# Designing a minibinder for a PepSY domain protein

The binder covers a largely acidic, strand-rich surface on a PepSY domain-containing protein from a Gammaproteobacteria bacterium. All structures and outcomes here are model predictions, untested by experiment.

Target: MRMKVPWIYLCLSLFPLLAYGGQEEAVPLHAIPQEIINIANQVQPEAVFDRAQIETEEDGIEVYEILGKLPDGMRVEVDILKNGDIQEYELEFSETQVPGAVLKAIQKKLPGFQPSYIEASHSASGKVTRYEFEGTLGDQSIDIEVSASGRKIEVADN

Starting 63-residue binder: DDIEITIYDSAPMRARYDLLRPLATPEEQARLRRYYSGSSPKKLRHRRRLFDLLGRIARRVRR

Backbone model:
Amino acid sequence: MRMKVPWIYLCLSLFPLLAYGGQEEAVPLHAIPQEIINIANQVQPEAVFDRAQIETEEDGIEVYEILGKLPDGMRVEVDILKNGDIQEYELEFSETQVPGAVLKAIQKKLPGFQPSYIEASHSASGKVTRYEFEGTLGDQSIDIEVSASGRKIEVADN
Amino acid sequence: DDIEITIYDSAPMRARYDLLRPLATPEEQARLRRYYSGSSPKKLRHRRRLFDLLGRIARRVRR
């Protein structure tokens, strides 16, 4: 009796929260059109893709988000529109891969920020457009987005 | 100083969310819920959208 009721309750509580949480909708990779998977493989030939999500933008446009890892274990995401256009792609970075000007801008505005996760967003042509950081400032977890030039910083606490 | 910084503090935004959500249309409420509970790697984008949508609702209610 006990095991049946907790399982049903847990599933229901998790499902509504995930459905309302503003998250991308997870889909099995085989549900993604093959042409979209082929494009992701062309963008990052060494990646192993193992997950997919569909995000619906404010204007109703759907974006396929194809996720995986490079051989070194770094995260990869390729964002592809239904027509096959690459919206952007994101690669996990180490701190040494981040331009010094970006790190200096962060330290100037948020002295003592310590990053724990870094990714760089790239245009379809491979140019970095922004950097995203997860990390801490003192005892507070924060997320940061910094433009490629380092001149615009957005901050959100967790 | 030529660095522009924008801060999306969760506590003031949570207070505005609680105040304004009941005054939103059903479609706005669905969008607010989506943006408010986001825990994806794109969490900052959802925070930005939440801030903007709450602002639009607040301006409408003041009229």

The binder's strand pairs with the target strand around I153 and V155, while its third helix and the preceding loop face glutamates and aspartates. Each step changes the running best, initially the starting design, and is compared with it.

## The acidic face

Step 1. What happens to binding with R34→I/L44→P? Binder R34 grazes target G22, and L44, in the third helix, rests on target D143–E145 and E154–A156.

Result: Predicted binding deteriorates, and the changes are dropped. The binder shifts: I34 meets target Q23, E24 and E55, P44 moves to E119 and E132, and backbone bonds to R151 and I153 break. Proline may distort the helix, though either change could be responsible.

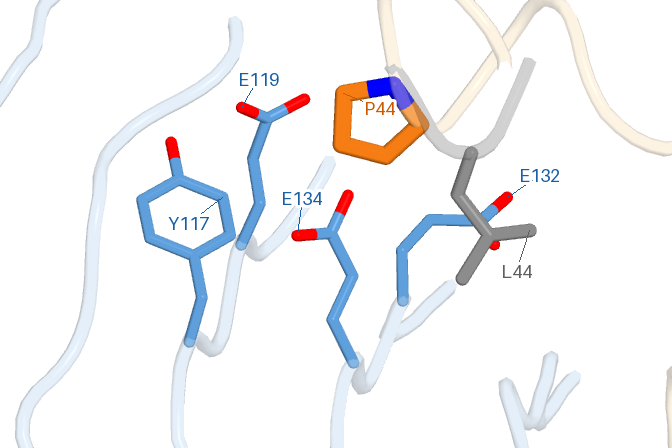
L44→P near target E119 and E132, with the old binder overlaid on the new pose (old side chain gray, new orange, target residues blue). Only one of the repeated predictions is pictured each time, with dashes for its possible hydrogen bonds; some don't hold up in repeat predictions, and the text doesn't count them.

Step 2. Does D2→E/S39→Y/R48→K affect binding? Binder D2 forms a salt bridge with target R151, loop residue S39 has no steady partner, and helical R48 bridges target E145 and E154.

Result: It seems to: modelled binding weakens, so the starting design stays. K48 keeps both bridges, but E2 hardly reaches R151 and Y39 only brushes target G21. The binder shifts and K42 loses its bridges to target E65 and E77, a possible cause.

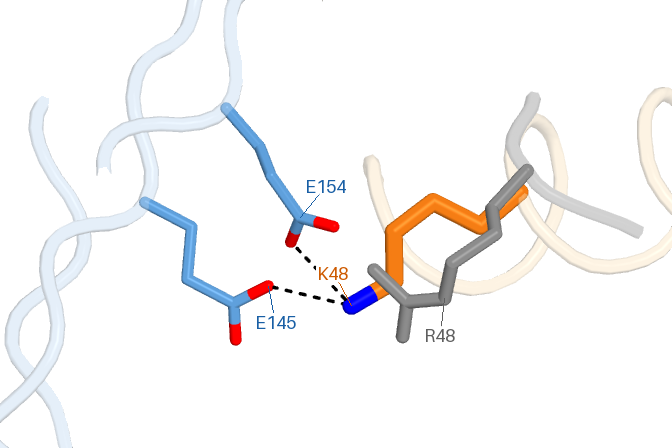
R48→K beside target E145 and E154.

Step 3. Up, down or flat: how does G38→Q/K42→E affect binding? Both are binder loop residues; G38 has no stable contact, while K42 bridges target E65, E77 and D79.

Result: Down, by prediction, and the pair is discarded. Q38 skims target G21, and E42 sits near the like charges of target E134 and D143. Trading attraction for repulsion is the likely cost, although the lost glycine may matter too.

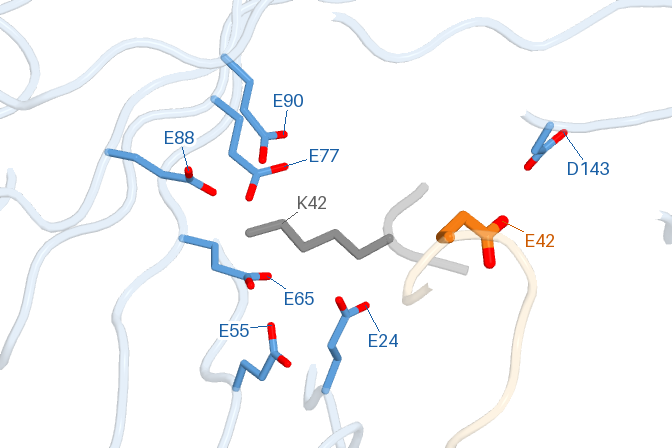
K42→E among target acids including E65, E77 and D143.

Step 4. Would R21→V/L44→V disrupt binding? Binder R21, in the first helix, has no lasting target contact; L44 spans target D143–E145 and E154–A156.

Result: No, predicted binding improves, and this becomes the running best. V21 stays off the target, while V44 keeps D143–E145 and E154. Binder I7 gains target V155 and R31 bridges E58, though K42 loses E65. A smaller side chain at 44 may seat the helix better, but neither change is tested alone.

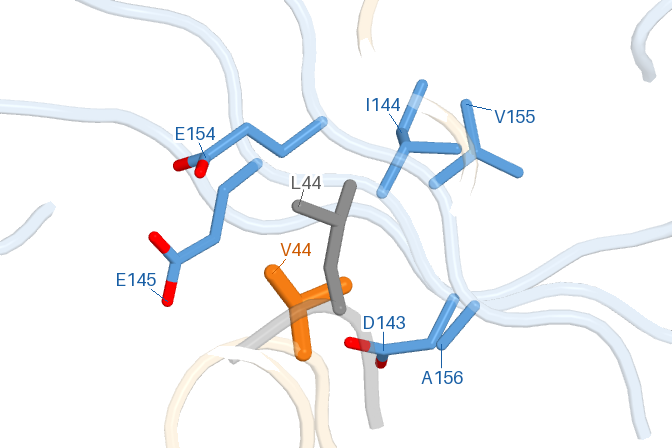
L44→V against target D143–E145 and E154–A156.

Step 5. What happens to binding with K43→P/R56→Y? In the binder's third helix, K43 lies against target D143 and R56 bridges target E58.

Result: Predicted binding deteriorates sharply, and both changes are dropped. The model cannot place the binder reliably. Two positive charges vanish from beside target acids and proline may alter the helix's start, any of which could contribute.

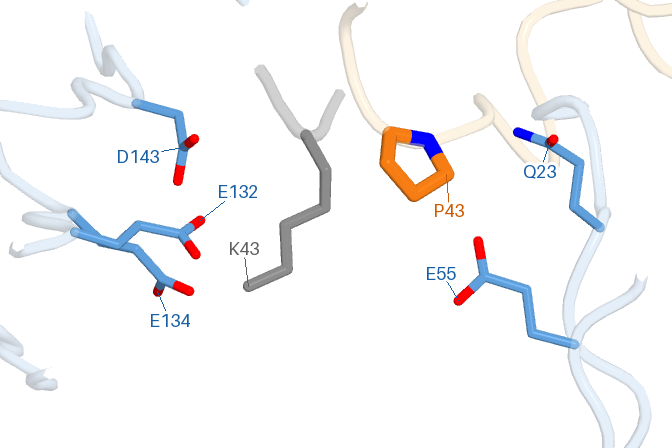
K43→P overlaid on the earlier pose, near target E134 and D143.

Step 6. Does I3→V/D9→S/V44→I affect binding? Binder I3, just before the strand, touches target A105, K109 and I153. D9 sits near the like-charged target D157, and V44 contacts D143–E145 and E154.

Result: It doesn't appear to in the model, so the running best stands. V3 keeps its partners, S9 removes the charge conflict, and I44 extends to target V155 and A156. These apparent gains bring no net benefit, and the contacts do not say why.

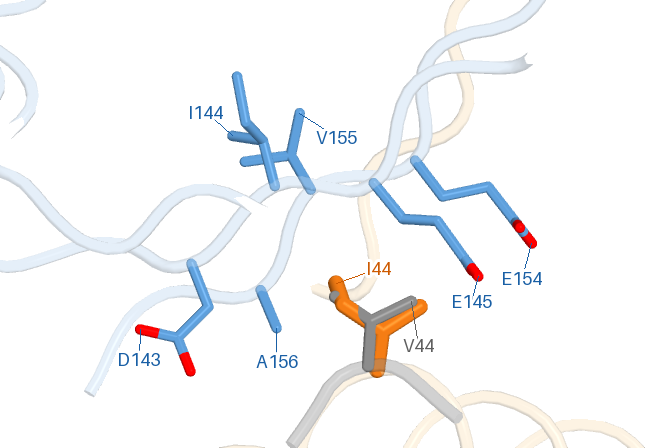
V44→I against target D143–E145 and E154–A156.

## The second helix and the strand region

Step 7. Up, down or flat: what does Y35→E do? Binder Y35, in the second helix, lies against target Q23 and E58.

Result: Far down, by prediction, and the change is rejected. No dependable binding arrangement emerges. A negative charge beside E58 is plausibly unwelcome, but losing the aromatic ring could be enough in itself.

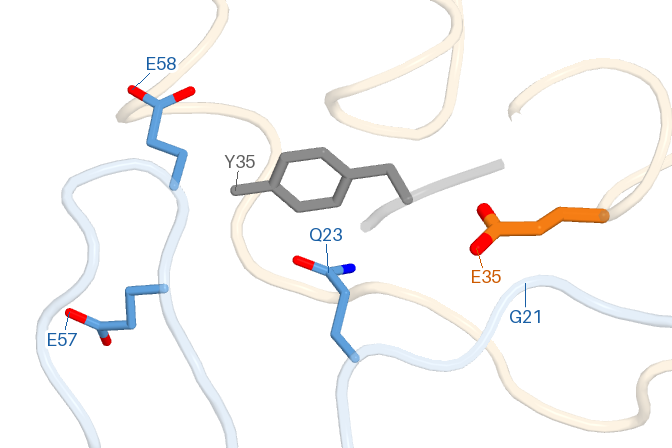
Y35→E overlaid on the earlier pose, near target Q23 and E58.

Step 8. Would I3→L disrupt binding? Binder I3 nestles against target A105, K109 and I153.

Result: No, predicted binding looks undisturbed, and the running best keeps isoleucine. The binder adopts a different pose, however, with L3 against target V102, V146 and I153. Similar chemistry need not preserve the geometry.

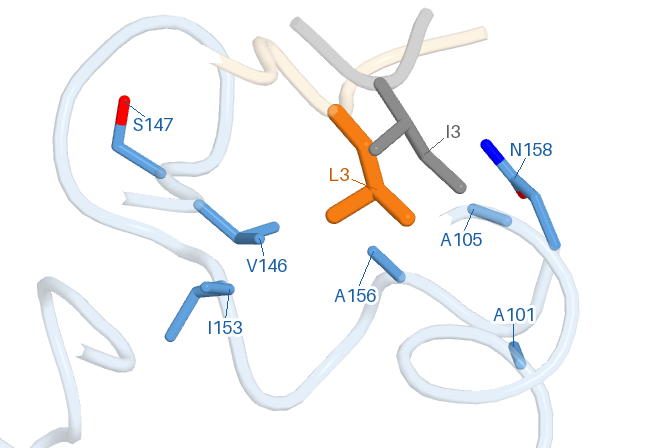
I3→L near target A105, V146 and I153, with the old binder overlaid on the new pose.

Step 9. What happens to binding with Y8→H/R47→M/R49→M? Binder Y8 hydrogen-bonds to target E154 and pairs its backbone with V155. In the third helix, R47 contacts target A156 and bridges D157, while R49 bridges E55.

Result: Predicted binding stays level, and nothing is carried forward. H8 preserves both hydrogen bonds, but the methionines give up the salt bridges. New contacts from binder R31 and S40 may compensate, or those bridges may contribute little.

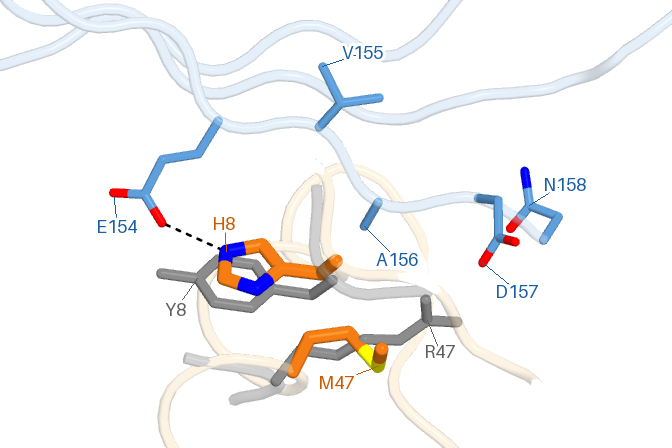
Y8→H and R47→M beside target E154–N158.

Step 10. Does I3→D/R47→K affect binding? Binder I3 touches target A105, K109 and I153; R47 holds target A156 and D157.

Result: It doesn't appear to in the model, and the running best remains. The binder shifts, D3 bridges target K109 and touches R151, and K47 retains only A156. Position 3 borders both nonpolar and basic residues, so a salt bridge may substitute for hydrophobic packing.

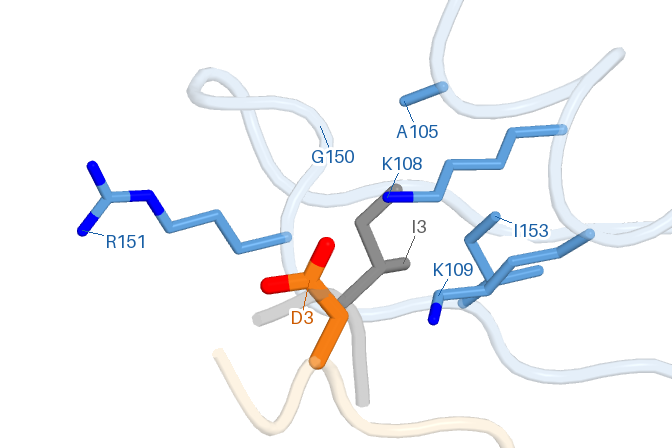
I3→D near target K109, R151 and I153.

Step 11. Up, down or flat: how does I3→F/Y8→L/L53→I fare? Binder I3 contacts target A105, K109 and I153, Y8 bonds to target E154 and V155, and L53 in the third helix has no regular partner.

Result: Predicted binding goes far down, and the set is discarded. The binder's placement becomes uncertain. Phenylalanine may crowd the site, and leucine, unlike tyrosine or histidine, cannot offer E154 a side-chain hydrogen bond; the effects cannot be separated.

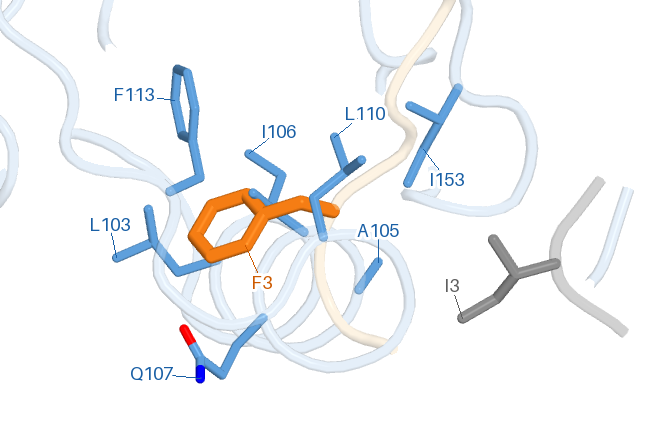
I3→F overlaid on the earlier pose, near target A105, L110 and I153.

## The loop and its flanking helices

Step 12. Would S40→G disrupt binding? Binder S40, in the loop before the third helix, makes no persistent target contact.

Result: No, predicted binding improves, and G40 joins the running best. It only grazes target E134 and D143, while binder R31 gains packing against target E58. Such small differences explain little; glycine may let the loop turn more comfortably.

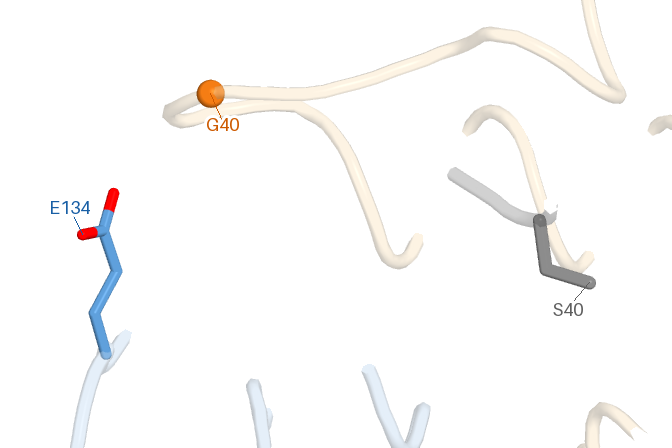
S40→G near target E134, with the old binder overlaid on the new pose.

Step 13. What happens to binding with H46→K? Binder H46, in the third helix, lightly touches target E24 and E55.

Result: Predicted binding deteriorates greatly, so histidine stays. The model finds no trustworthy pose, even though lysine would seem to suit acidic neighbors. The contacts do not explain this; histidine's shape may matter more than added charge.

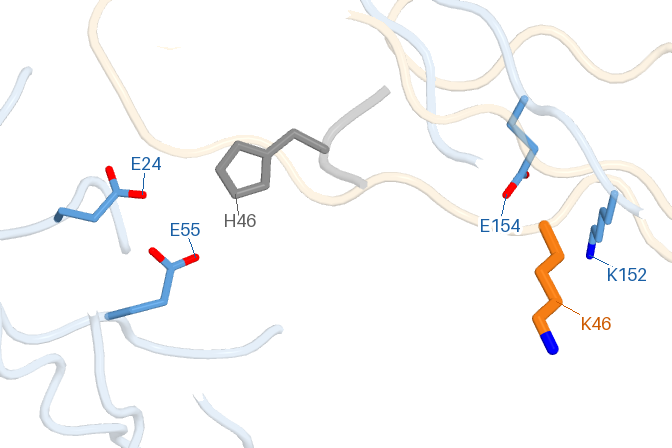
H46→K overlaid on the earlier pose, near target E24 and E55.

Step 14. Does Y35→Q affect binding? In the running best, binder Y35 only just reaches target E58.

Result: It seems to: modelled binding weakens greatly, with no reliable placement, and tyrosine is retained. Glutamine is neutral, so repulsion cannot account for both this and step 7. The ring may instead support the binder's own fold.

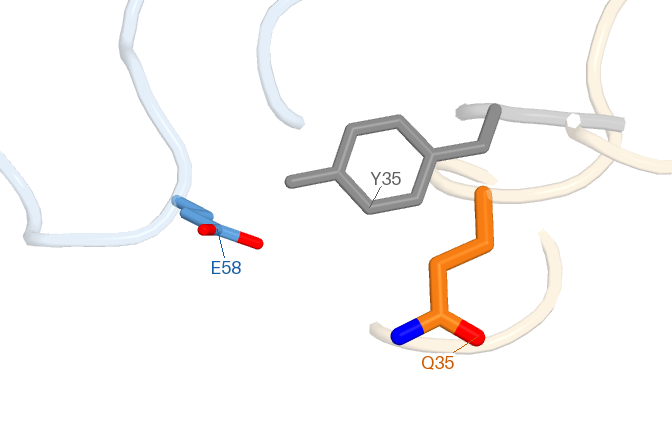
Y35→Q overlaid on the earlier pose, near target E58.

## The strand, loop and helices together

Step 15. Up, down or flat: what does E4→D/I7→L/P41→S do? In the binder's strand, E4 makes backbone bonds with target R151 and I153, and I7 touches V155. Loop residue P41 brushes target E119, E132 and E134.

Result: Up, by prediction, and all three enter the running best. D4 and L7 preserve the strand contacts, while S41 hydrogen-bonds to target E90 and E119. A hydroxyl suits those carboxylates and may explain the gain, though serine is not tested alone.

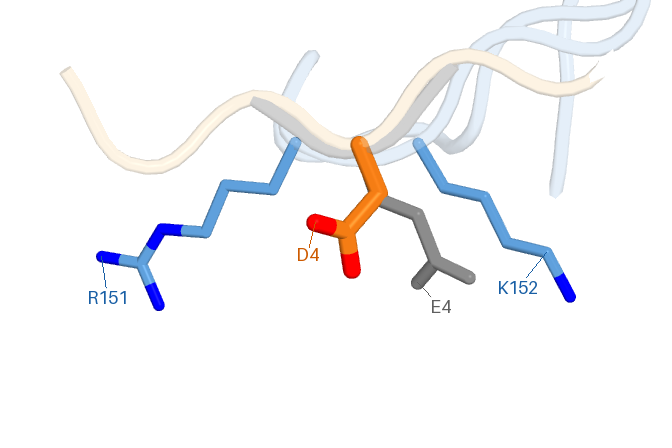
E4→D beside target R151 and K152.

Step 16. Would K42→E/K43→M disrupt binding? Binder K42 bridges target E65, E77 and D79; K43 touches target D143 and hydrogen-bonds to N158.

Result: Yes, predicted binding is severely disrupted, and both lysines stay. No convincing complex forms in the model. As in step 3, glutamate at 42 probably faces repulsion, and methionine at 43 removes another positive charge.

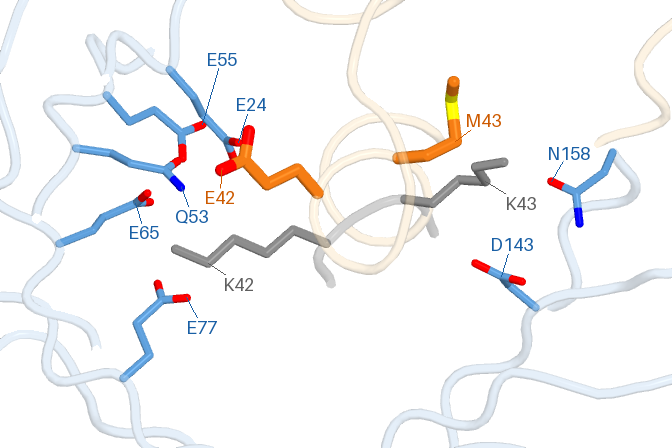
K42→E and K43→M overlaid on the earlier pose, near target E65, E77, D143 and N158.

Step 17. What happens to binding with E27→Q/Y35→Q? In the binder's second helix, E27 has no consistent target contact and Y35 skims target E58.

Result: Predicted binding deteriorates sharply, and the pair is dropped. Both glutamines contact the target much as their predecessors did, but binder Y8, R34 and H46 lose hydrogen bonds to target E154, T56 and E55, respectively. Given step 14, losing tyrosine is the likelier cause.

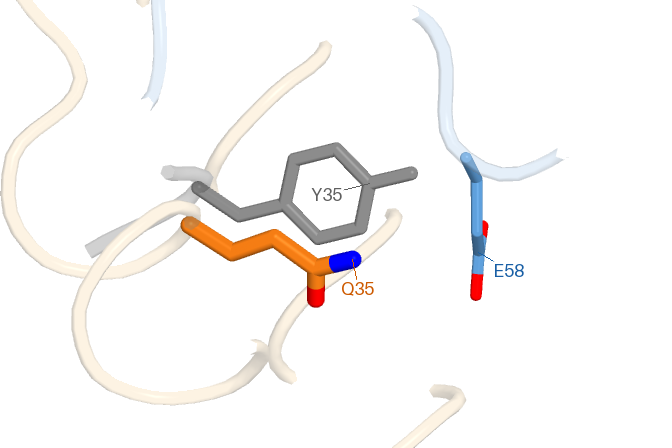
Y35→Q near target E58.

## The complete interface

The overall best comes from step 15 and carries E4→D/I7→L/R21→V/S40→G/P41→S/L44→V. It is predicted to bind far better than the starting design, with a confidently modelled interface.

Final binder: DDIDITLYDSAPMRARYDLLVPLATPEEQARLRRYYSGSGSKKVRHRRRLFDLLGRIARRVRR

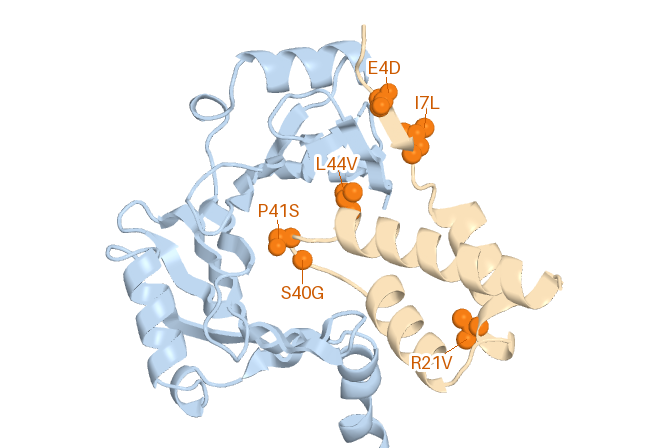
The final complex, with the target pale blue, the binder pale orange and side chains that differ from the start as orange spheres.

## What this target wants

The predictions favor a binder strand whose backbone, at positions 4, 6 and 8, pairs with target R151, I153 and V155. Nonpolar side chains at 5 and 7 pack alongside it, and tyrosine or histidine at 8 bonds to target E154. Position 3 accepts aliphatic residues or aspartate, sometimes with a changed pose.

Across the acidic face, the favored design places binder K42 at target E65, E77 and D79, K43 at D143, R45 at E88, E90 and E132, and R48 at E145 and E154. It also has glycine at 40, serine at 41 and a compact aliphatic residue at 44. The arginines at 47 and 49 appear more negotiable.

The predictions argue against replacing Y35 with glutamate or glutamine, or H46 with lysine, however light their contacts look. Glutamate at 42, proline at 43 or 44, and phenylalanine at 3 are also suspect, although each appears only alongside other changes.